# Mutating a nanobody against a Dyadobacter BppU domain protein

The target is a BppU N-terminal domain-containing protein from Dyadobacter: MPTSTTGPATGLDINVYRGDTMERFIQIKRNGVEEQLSDHQFRMQVRSASVVIIELTTDPNGGITFEQTPGGVLALVIDAAKMSTLNPGTYQFDMQQTYAVTGKVKTRFRGTCTITDDVTKPLS

The starting nanobody, numbered sequentially along its chain: EVQLVESGGGVVQPGGSLRLSCVASRINLSDHDVAWYRQTPGNQRDWLATILTEDVIVYADSVKGRFTVSRDNAKNTVYLQMNSLRPEDTALYYCRDENLDYWGQGTLVTVSS

In silico complex, binder last:
Amino acid sequence: MPTSTTGPATGLDINVYRGDTMERFIQIKRNGVEEQLSDHQFRMQVRSASVVIIELTTDPNGGITFEQTPGGVLALVIDAAKMSTLNPGTYQFDMQQTYAVTGKVKTRFRGTCTITDDVTKPLS
Amino acid sequence: EVQLVESGGGVVQPGGSLRLSCVASRINLSDHDVAWYRQTPGNQRDWLATILTEDVIVYADSVKGRFTVSRDNAKNTVYLQMNSLRPEDTALYYCRDENLDYWGQGTLVTVSS
């Protein structure tokens, strides 16, 4: 049987505790070659059904920064204070790249984000 | 039958390097998402990194800058290059085909003090 290639296949699971900083590092290439990522915009929405729970963007203070601009690496960060405000659960996400010159949008990956209630260890 | 086989594990000194391989048979990995995980006794498997079908590679913060993932489609192989190894990296390392939900049997890495 032919292999299915419908859209980005994903098994990427982001698992975080509700009170922890979430930090992930995404290296993005095109056909094995690094791209200049600062020429693009990136957005990641974490959703419960149609409701956006978290949005990260490359806008200033948007939670996505360029770690190695010639090297093609993004850092995704949600700080602990913001994580503490989120309801536990499993959510879906995707990451979209927008080419600044053309406006073309491409989904680069998708997956699930599981937020686990902090197993309360303020004392131990 | 479909198999993923990890290899390259062994005993290494702190600060050392190892390169793990994940070789597939009966399936083609070139357009699949392949992830590396590790597990210590009594703990859940920890996700480390995933190489996606469009050359997007995602790393956990615990391994960023020390581990890299690459793919050699001609050999139907995904690699995990581990540098600057620490004793806490001691674990059983697994690859997983995320598209088909197949796991390898694991390869043991021991970073001896």

All structures and binding effects here are computed predictions, not experimental measurements.

1. What does V58->L do in the nanobody's CDR2? The candidate ranks worse than the starting design. V58 rests against the target's L12 and I26, and with leucine no reliable binding pose emerges. Both side chains are hydrophobic, so the extra length may be the problem.

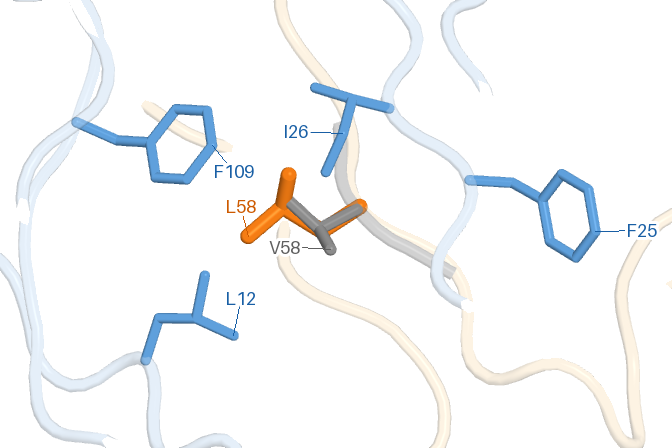
V58->L overlaid on the earlier pose near target L12, F25, I26 and F109, with the old side chain gray, the new orange and the target blue. Each close-up shows one of several predicted models, with close polar atoms joined by dashes; the discussion ignores those that don't recur across predictions.

2. How does V56->E fare, also in CDR2? Predicted binding is sharply reduced. V56 sits against the target's R108 and F109, while the glutamate version has no dependable pose. A nearby arginine might seem inviting for an acid, but burying charge beside a phenylalanine probably costs too much.

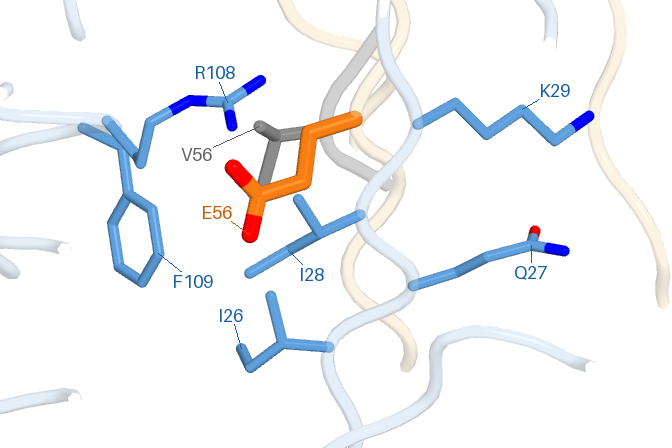
V56->E overlaid on the earlier pose, near target I28, R108 and F109.

3. What about E54->Y, in the same loop? It ranks worse. E54 only grazes target K29, whereas tyrosine lies along the target loop from T6 to A9. The pose shifts and the binder's V56 loses target F109, a loss that may outweigh the new contacts.

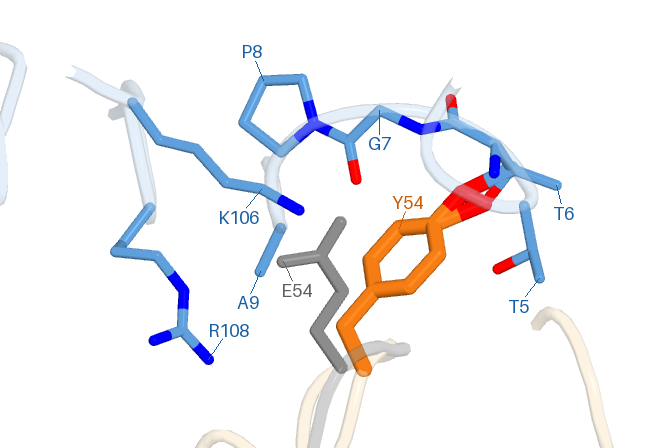
E54->Y beside target T6, G7, P8 and A9.

4. What happens with V56->F? This candidate ranks far worse, and its position on the target becomes uncertain. Phenylalanine keeps the site hydrophobic, but its ring is probably too bulky for the space valine fills beside target R108 and F109.

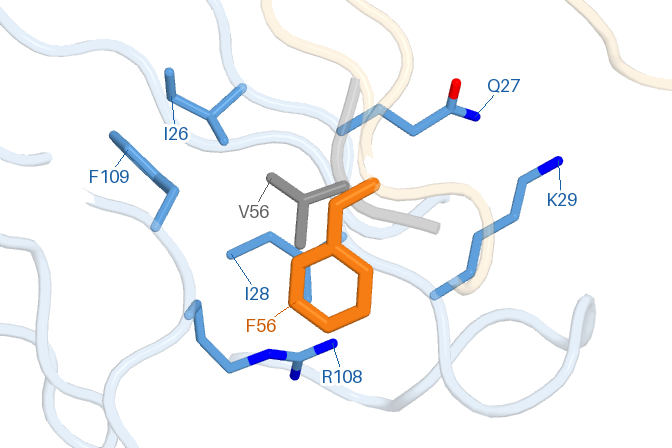
V56->F overlaid on the earlier pose, near target I28, R108 and F109.

5. Where does Y59->P + N99->Y, in CDR2 and CDR3, leave the design? Predicted binding is greatly reduced, with no trustworthy pose. Y59 makes a backbone-to-backbone hydrogen bond with target F25, while N99 merely brushes target A9. Proline lacks a backbone NH and could disrupt that pairing, though neither mutation is tested alone.

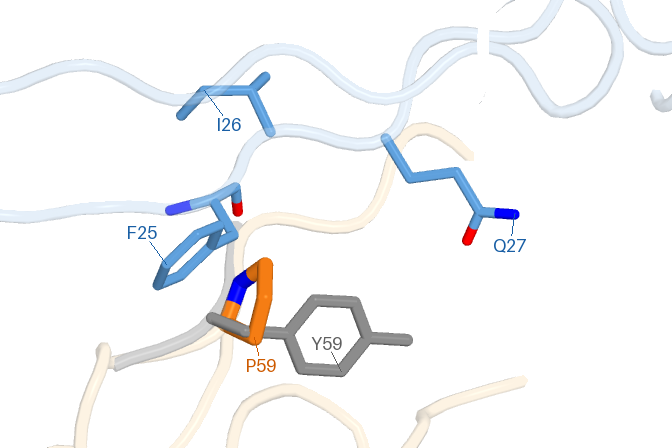
Y59->P overlaid on the earlier pose, with target F25, I26 and Q27.

6. How does the CDR2 pair D55->S + Y59->W do? It ranks far worse. D55 lies against target K29 and hydrogen-bonds to the backbones of K29 and G32, and Y59 pairs with target F25. The candidate has no convincing pose, and either the shortened serine or the bulky tryptophan could be responsible.

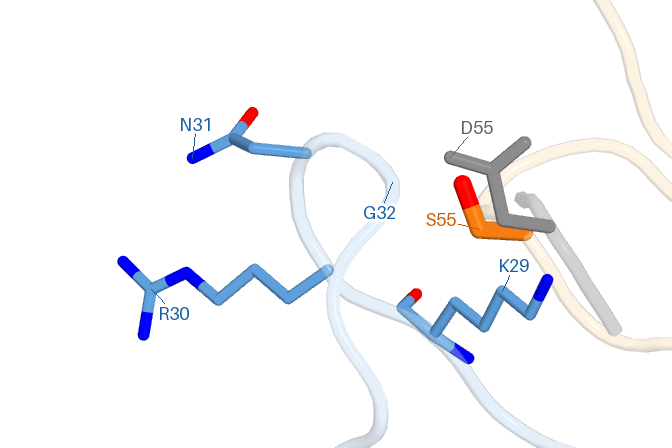
D55->S beside target K29, R30, N31 and G32.

7. And D55->I on its own? Predicted binding is again heavily reduced, and the pose is unresolved. Isoleucine's side chain cannot hydrogen-bond, which suggests that the target loop from K29 to G32 needs the polar partner it has in aspartate.

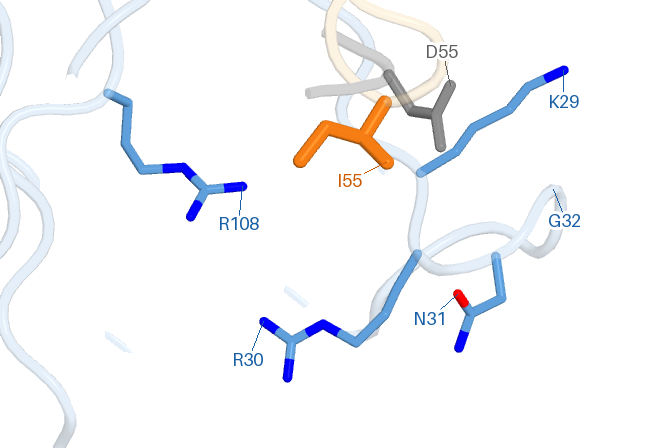
D55->I with target K29 to G32 and R108.

8. What does D55->W bring? The candidate ranks worse, with no settled pose. Tryptophan replaces a small acid with a large ring system, probably a poor match for the backbone around target K29 and G32. Why it costs less than isoleucine is unclear.

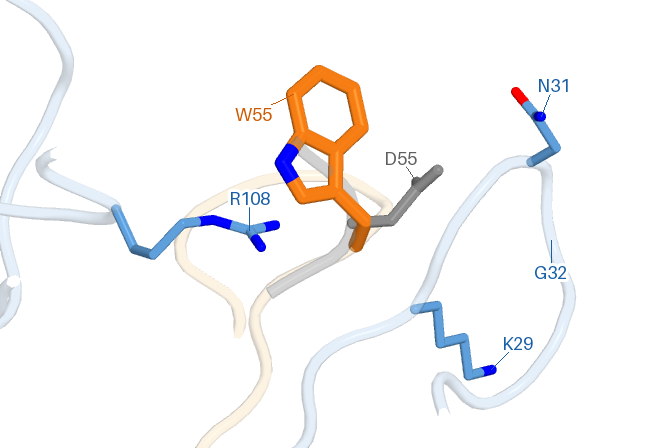
D55->W with target K29, N31, G32 and R108.

9. Does L52->Y in CDR2 change the picture? Predicted binding is essentially unchanged. Leucine leans on target F109, whereas tyrosine leans on target L12, and the binder's E54 gains contact with target G7, P8 and A9. This looks like an even trade, and the starting sequence remains the working design.

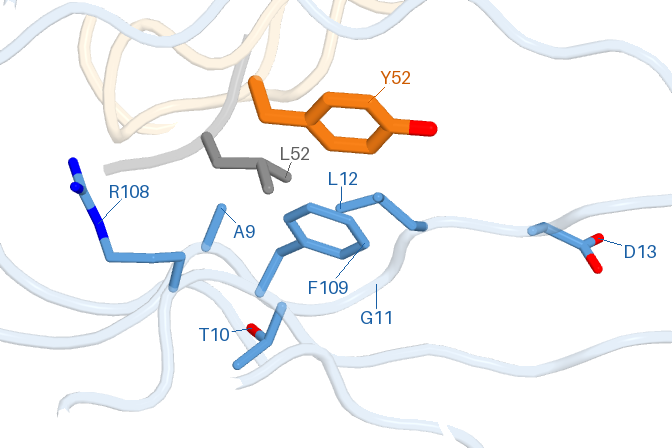
L52->Y near target A9 to D13, R108 and F109.

10. What comes of D33->Q + V56->I, in CDR1 and CDR2? The candidate ranks far better and becomes the working design. D33 only skims target A9 to G11, but the longer glutamine hydrogen-bonds to the backbone of target T10. Position 56 goes from touching target R108 and F109 to touching I28 and F109, and the binder's D55 gains target N31. Isoleucine keeps valine's branching near the backbone and adds one carbon, plausibly filling the hydrophobic site more fully. Either mutation, or both, could account for the gain.

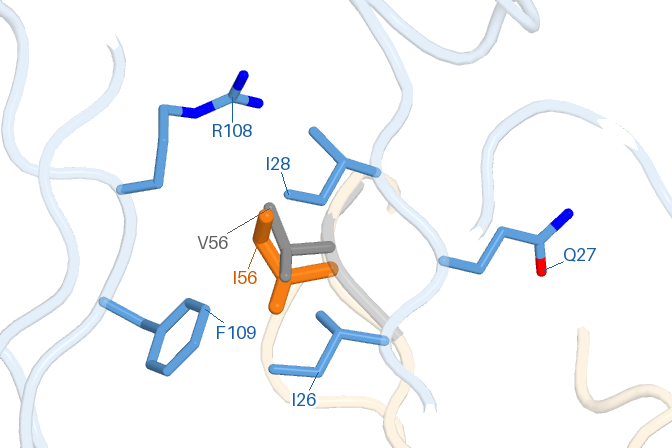
V56->I among target I26, Q27, I28, R108 and F109.

11. How about Y59->V + D101->G, in CDR2 and CDR3? Predicted binding is improved, and both mutations join the working design. Valine keeps the backbone bond to target F25 and now nestles against that residue, giving up tyrosine's hydrogen bond to target Q27. The binder's framework T68 bonds to Q27 instead, and its I57 reaches target K29, while its W47 and V58 lose target R24. Position 101 has no lasting target contact before or after. Valine's liking for strands may help, but the credit cannot be divided.

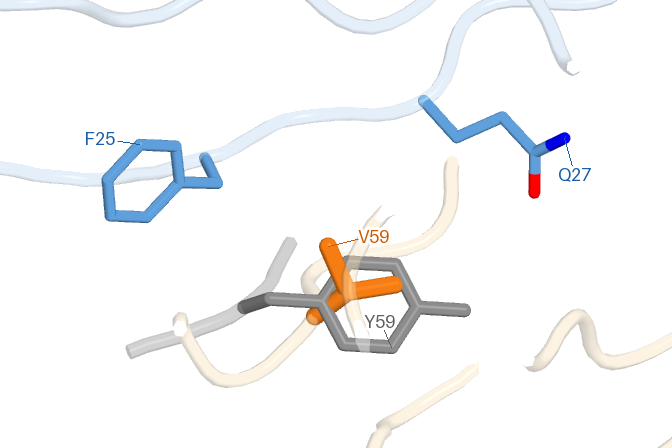
Y59->V beside target F25 and Q27.

12. What is the effect of E54->F + I56->L in CDR2? It ranks far worse, leaving no reliable pose. In the working design, E54 lightly touches target K29, N31 and G32, while I56 fits among target A9, I28, R108 and F109. Leucine's different branching may spoil that fit, or the aromatic at 54 may disturb the loop.

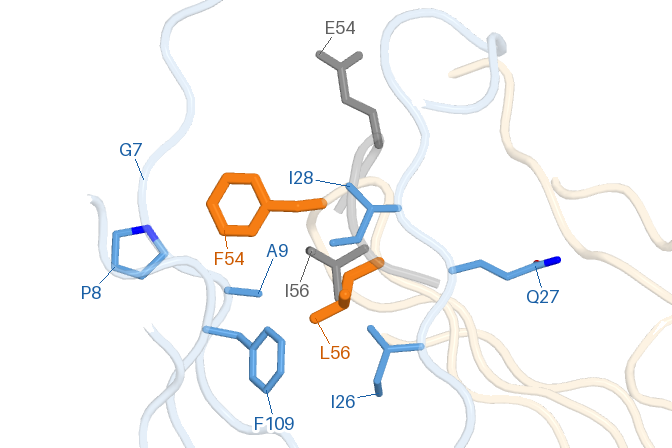
I56->L + E54->F near target G7 to A9, I26 to I28 and F109.

13. What does I57->M do in CDR2? Predicted binding is markedly reduced. Methionine retains isoleucine's backbone bond and packing with target Q27 but loses target K29. The binder's D55 also stops packing against target N31, and its T68 loses the bond to Q27. Stiff, branched isoleucine may brace this stretch better than a flexible chain can.

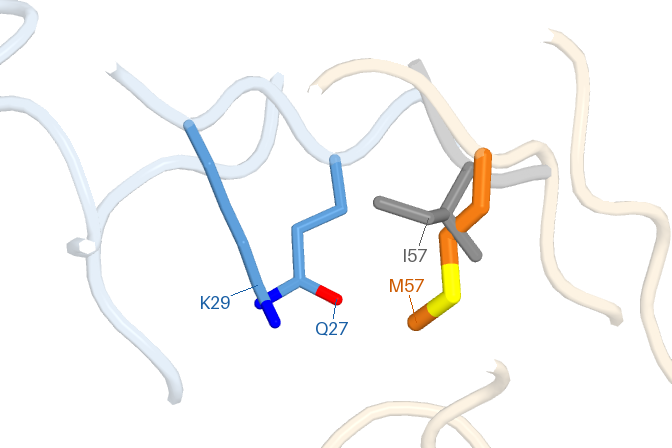
I57->M beside target Q27 and K29.

14. How does D55->R + I56->K turn out? The candidate ranks far worse and cannot be placed with confidence. By now D55 holds the target's K29 to G32 loop and forms a salt bridge with target R108, which I56 also touches. Two positive charges there would likely repel R108, and lysine is ill suited to isoleucine's hydrophobic site.

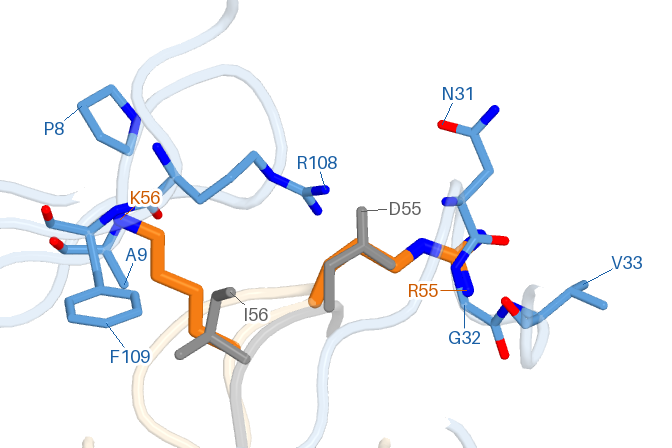
D55->R + I56->K overlaid on the earlier pose, near target N31, G32, R108 and F109.

15. What follows from E54->A + I57->L? Predicted binding is strongly reduced, and no clear pose remains. E54 has only glancing contacts, whereas I57 pairs with target Q27 and lies against target K29. Like methionine, leucine lacks branching next to the backbone, making it a plausible cause, though the alanine may contribute.

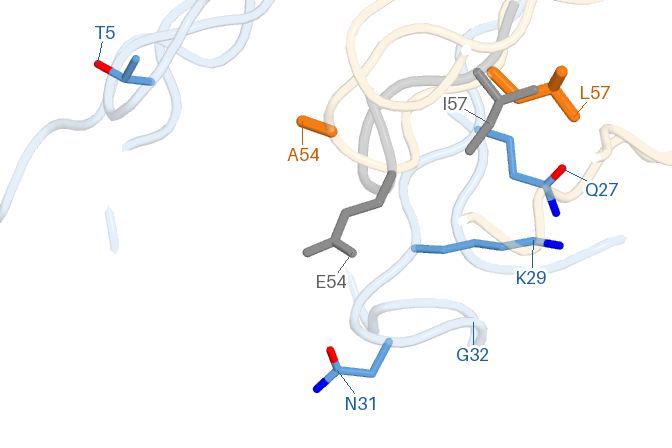
I57->L + E54->A near target Q27, K29, N31 and G32.

16. And V58->P, within CDR2? It ranks better and is carried into the working design. Valine presses against target L12 and I26, while proline only brushes target L12, F25 and I26, so the contacts do not explain the gain. Proline may stiffen the backbone in a useful shape without needing the room leucine does.

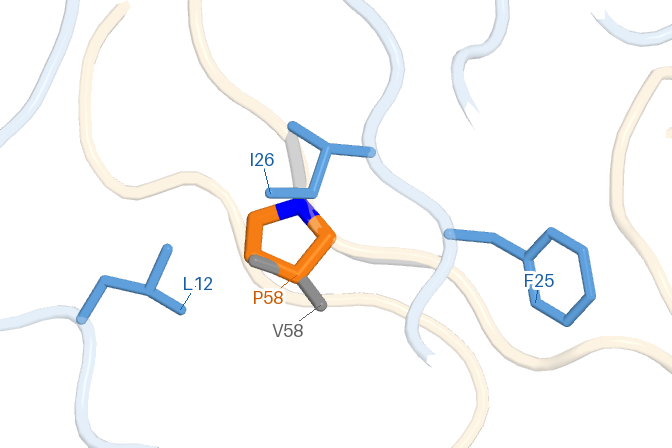
V58->P beside target L12, F25 and I26.

17. Does D31->T in CDR1 make a difference? The candidate ranks about the same, and the working design stays as it is. Aspartate barely reaches target M1 and threonine has no persistent contact, so this position appears peripheral.

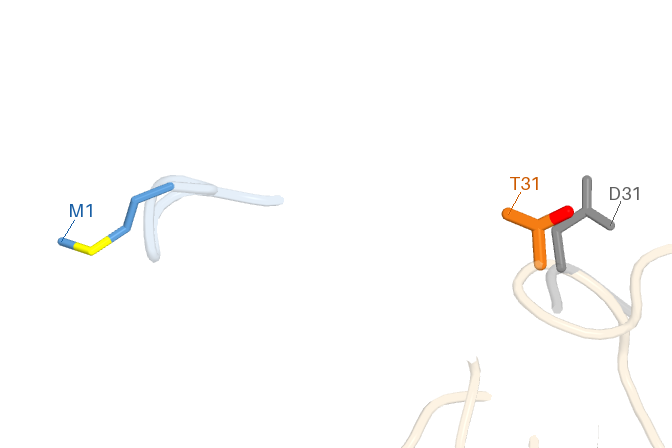
D31->T near target M1.

The best design carries D33->Q + V56->I + V58->P + Y59->V + D101->G. It ranks far better than the start and has a confidently predicted interface.

Its sequence is: EVQLVESGGGVVQPGGSLRLSCVASRINLSDHQVAWYRQTPGNQRDWLATILTEDIIPVADSVKGRFTVSRDNAKNTVYLQMNSLRPEDTALYYCRDENLGYWGQGTLVTVSS

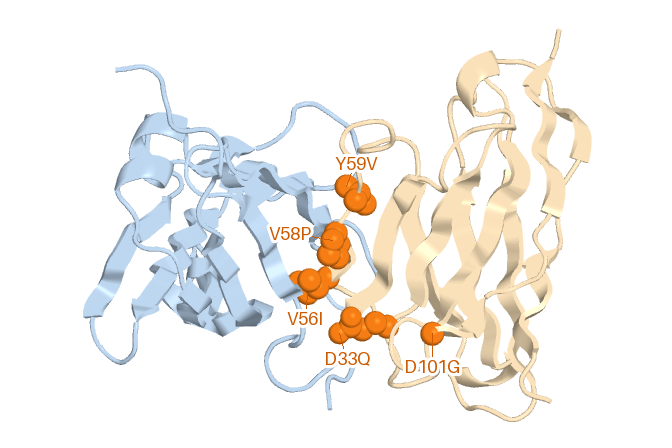
The final complex, with the target pale blue, the binder pale orange and the mutated side chains as orange spheres.

So what does this target want? The predictions favor a CDR2 that pairs backbone to backbone with target F25, Q27 and K29, through binder positions 59, 57 and 55. They favor aspartate at 55, facing the target's K29 to G32 loop and R108. Isoleucine suits 56, against target I28 and F109, and also 57, across target Q27 and K29. Compact proline is preferred at 58. Valine at 59 and glutamine at 33, which reaches the backbone of target T10, belong to the favored design, although each arrives with a second mutation, as does I56. Outside the loops, the binder's K64 forms a modelled salt bridge with target E67, and its T68 bonds to target Q27.

Positions 31 and 52 tolerate the mutations tried. The predictions argue against replacing D55, putting charge or a ring at 56, giving up isoleucine at 57, lengthening 58 to leucine or placing an aromatic at 54. Along this strand, side-chain shape appears to matter as much as hydrophobicity.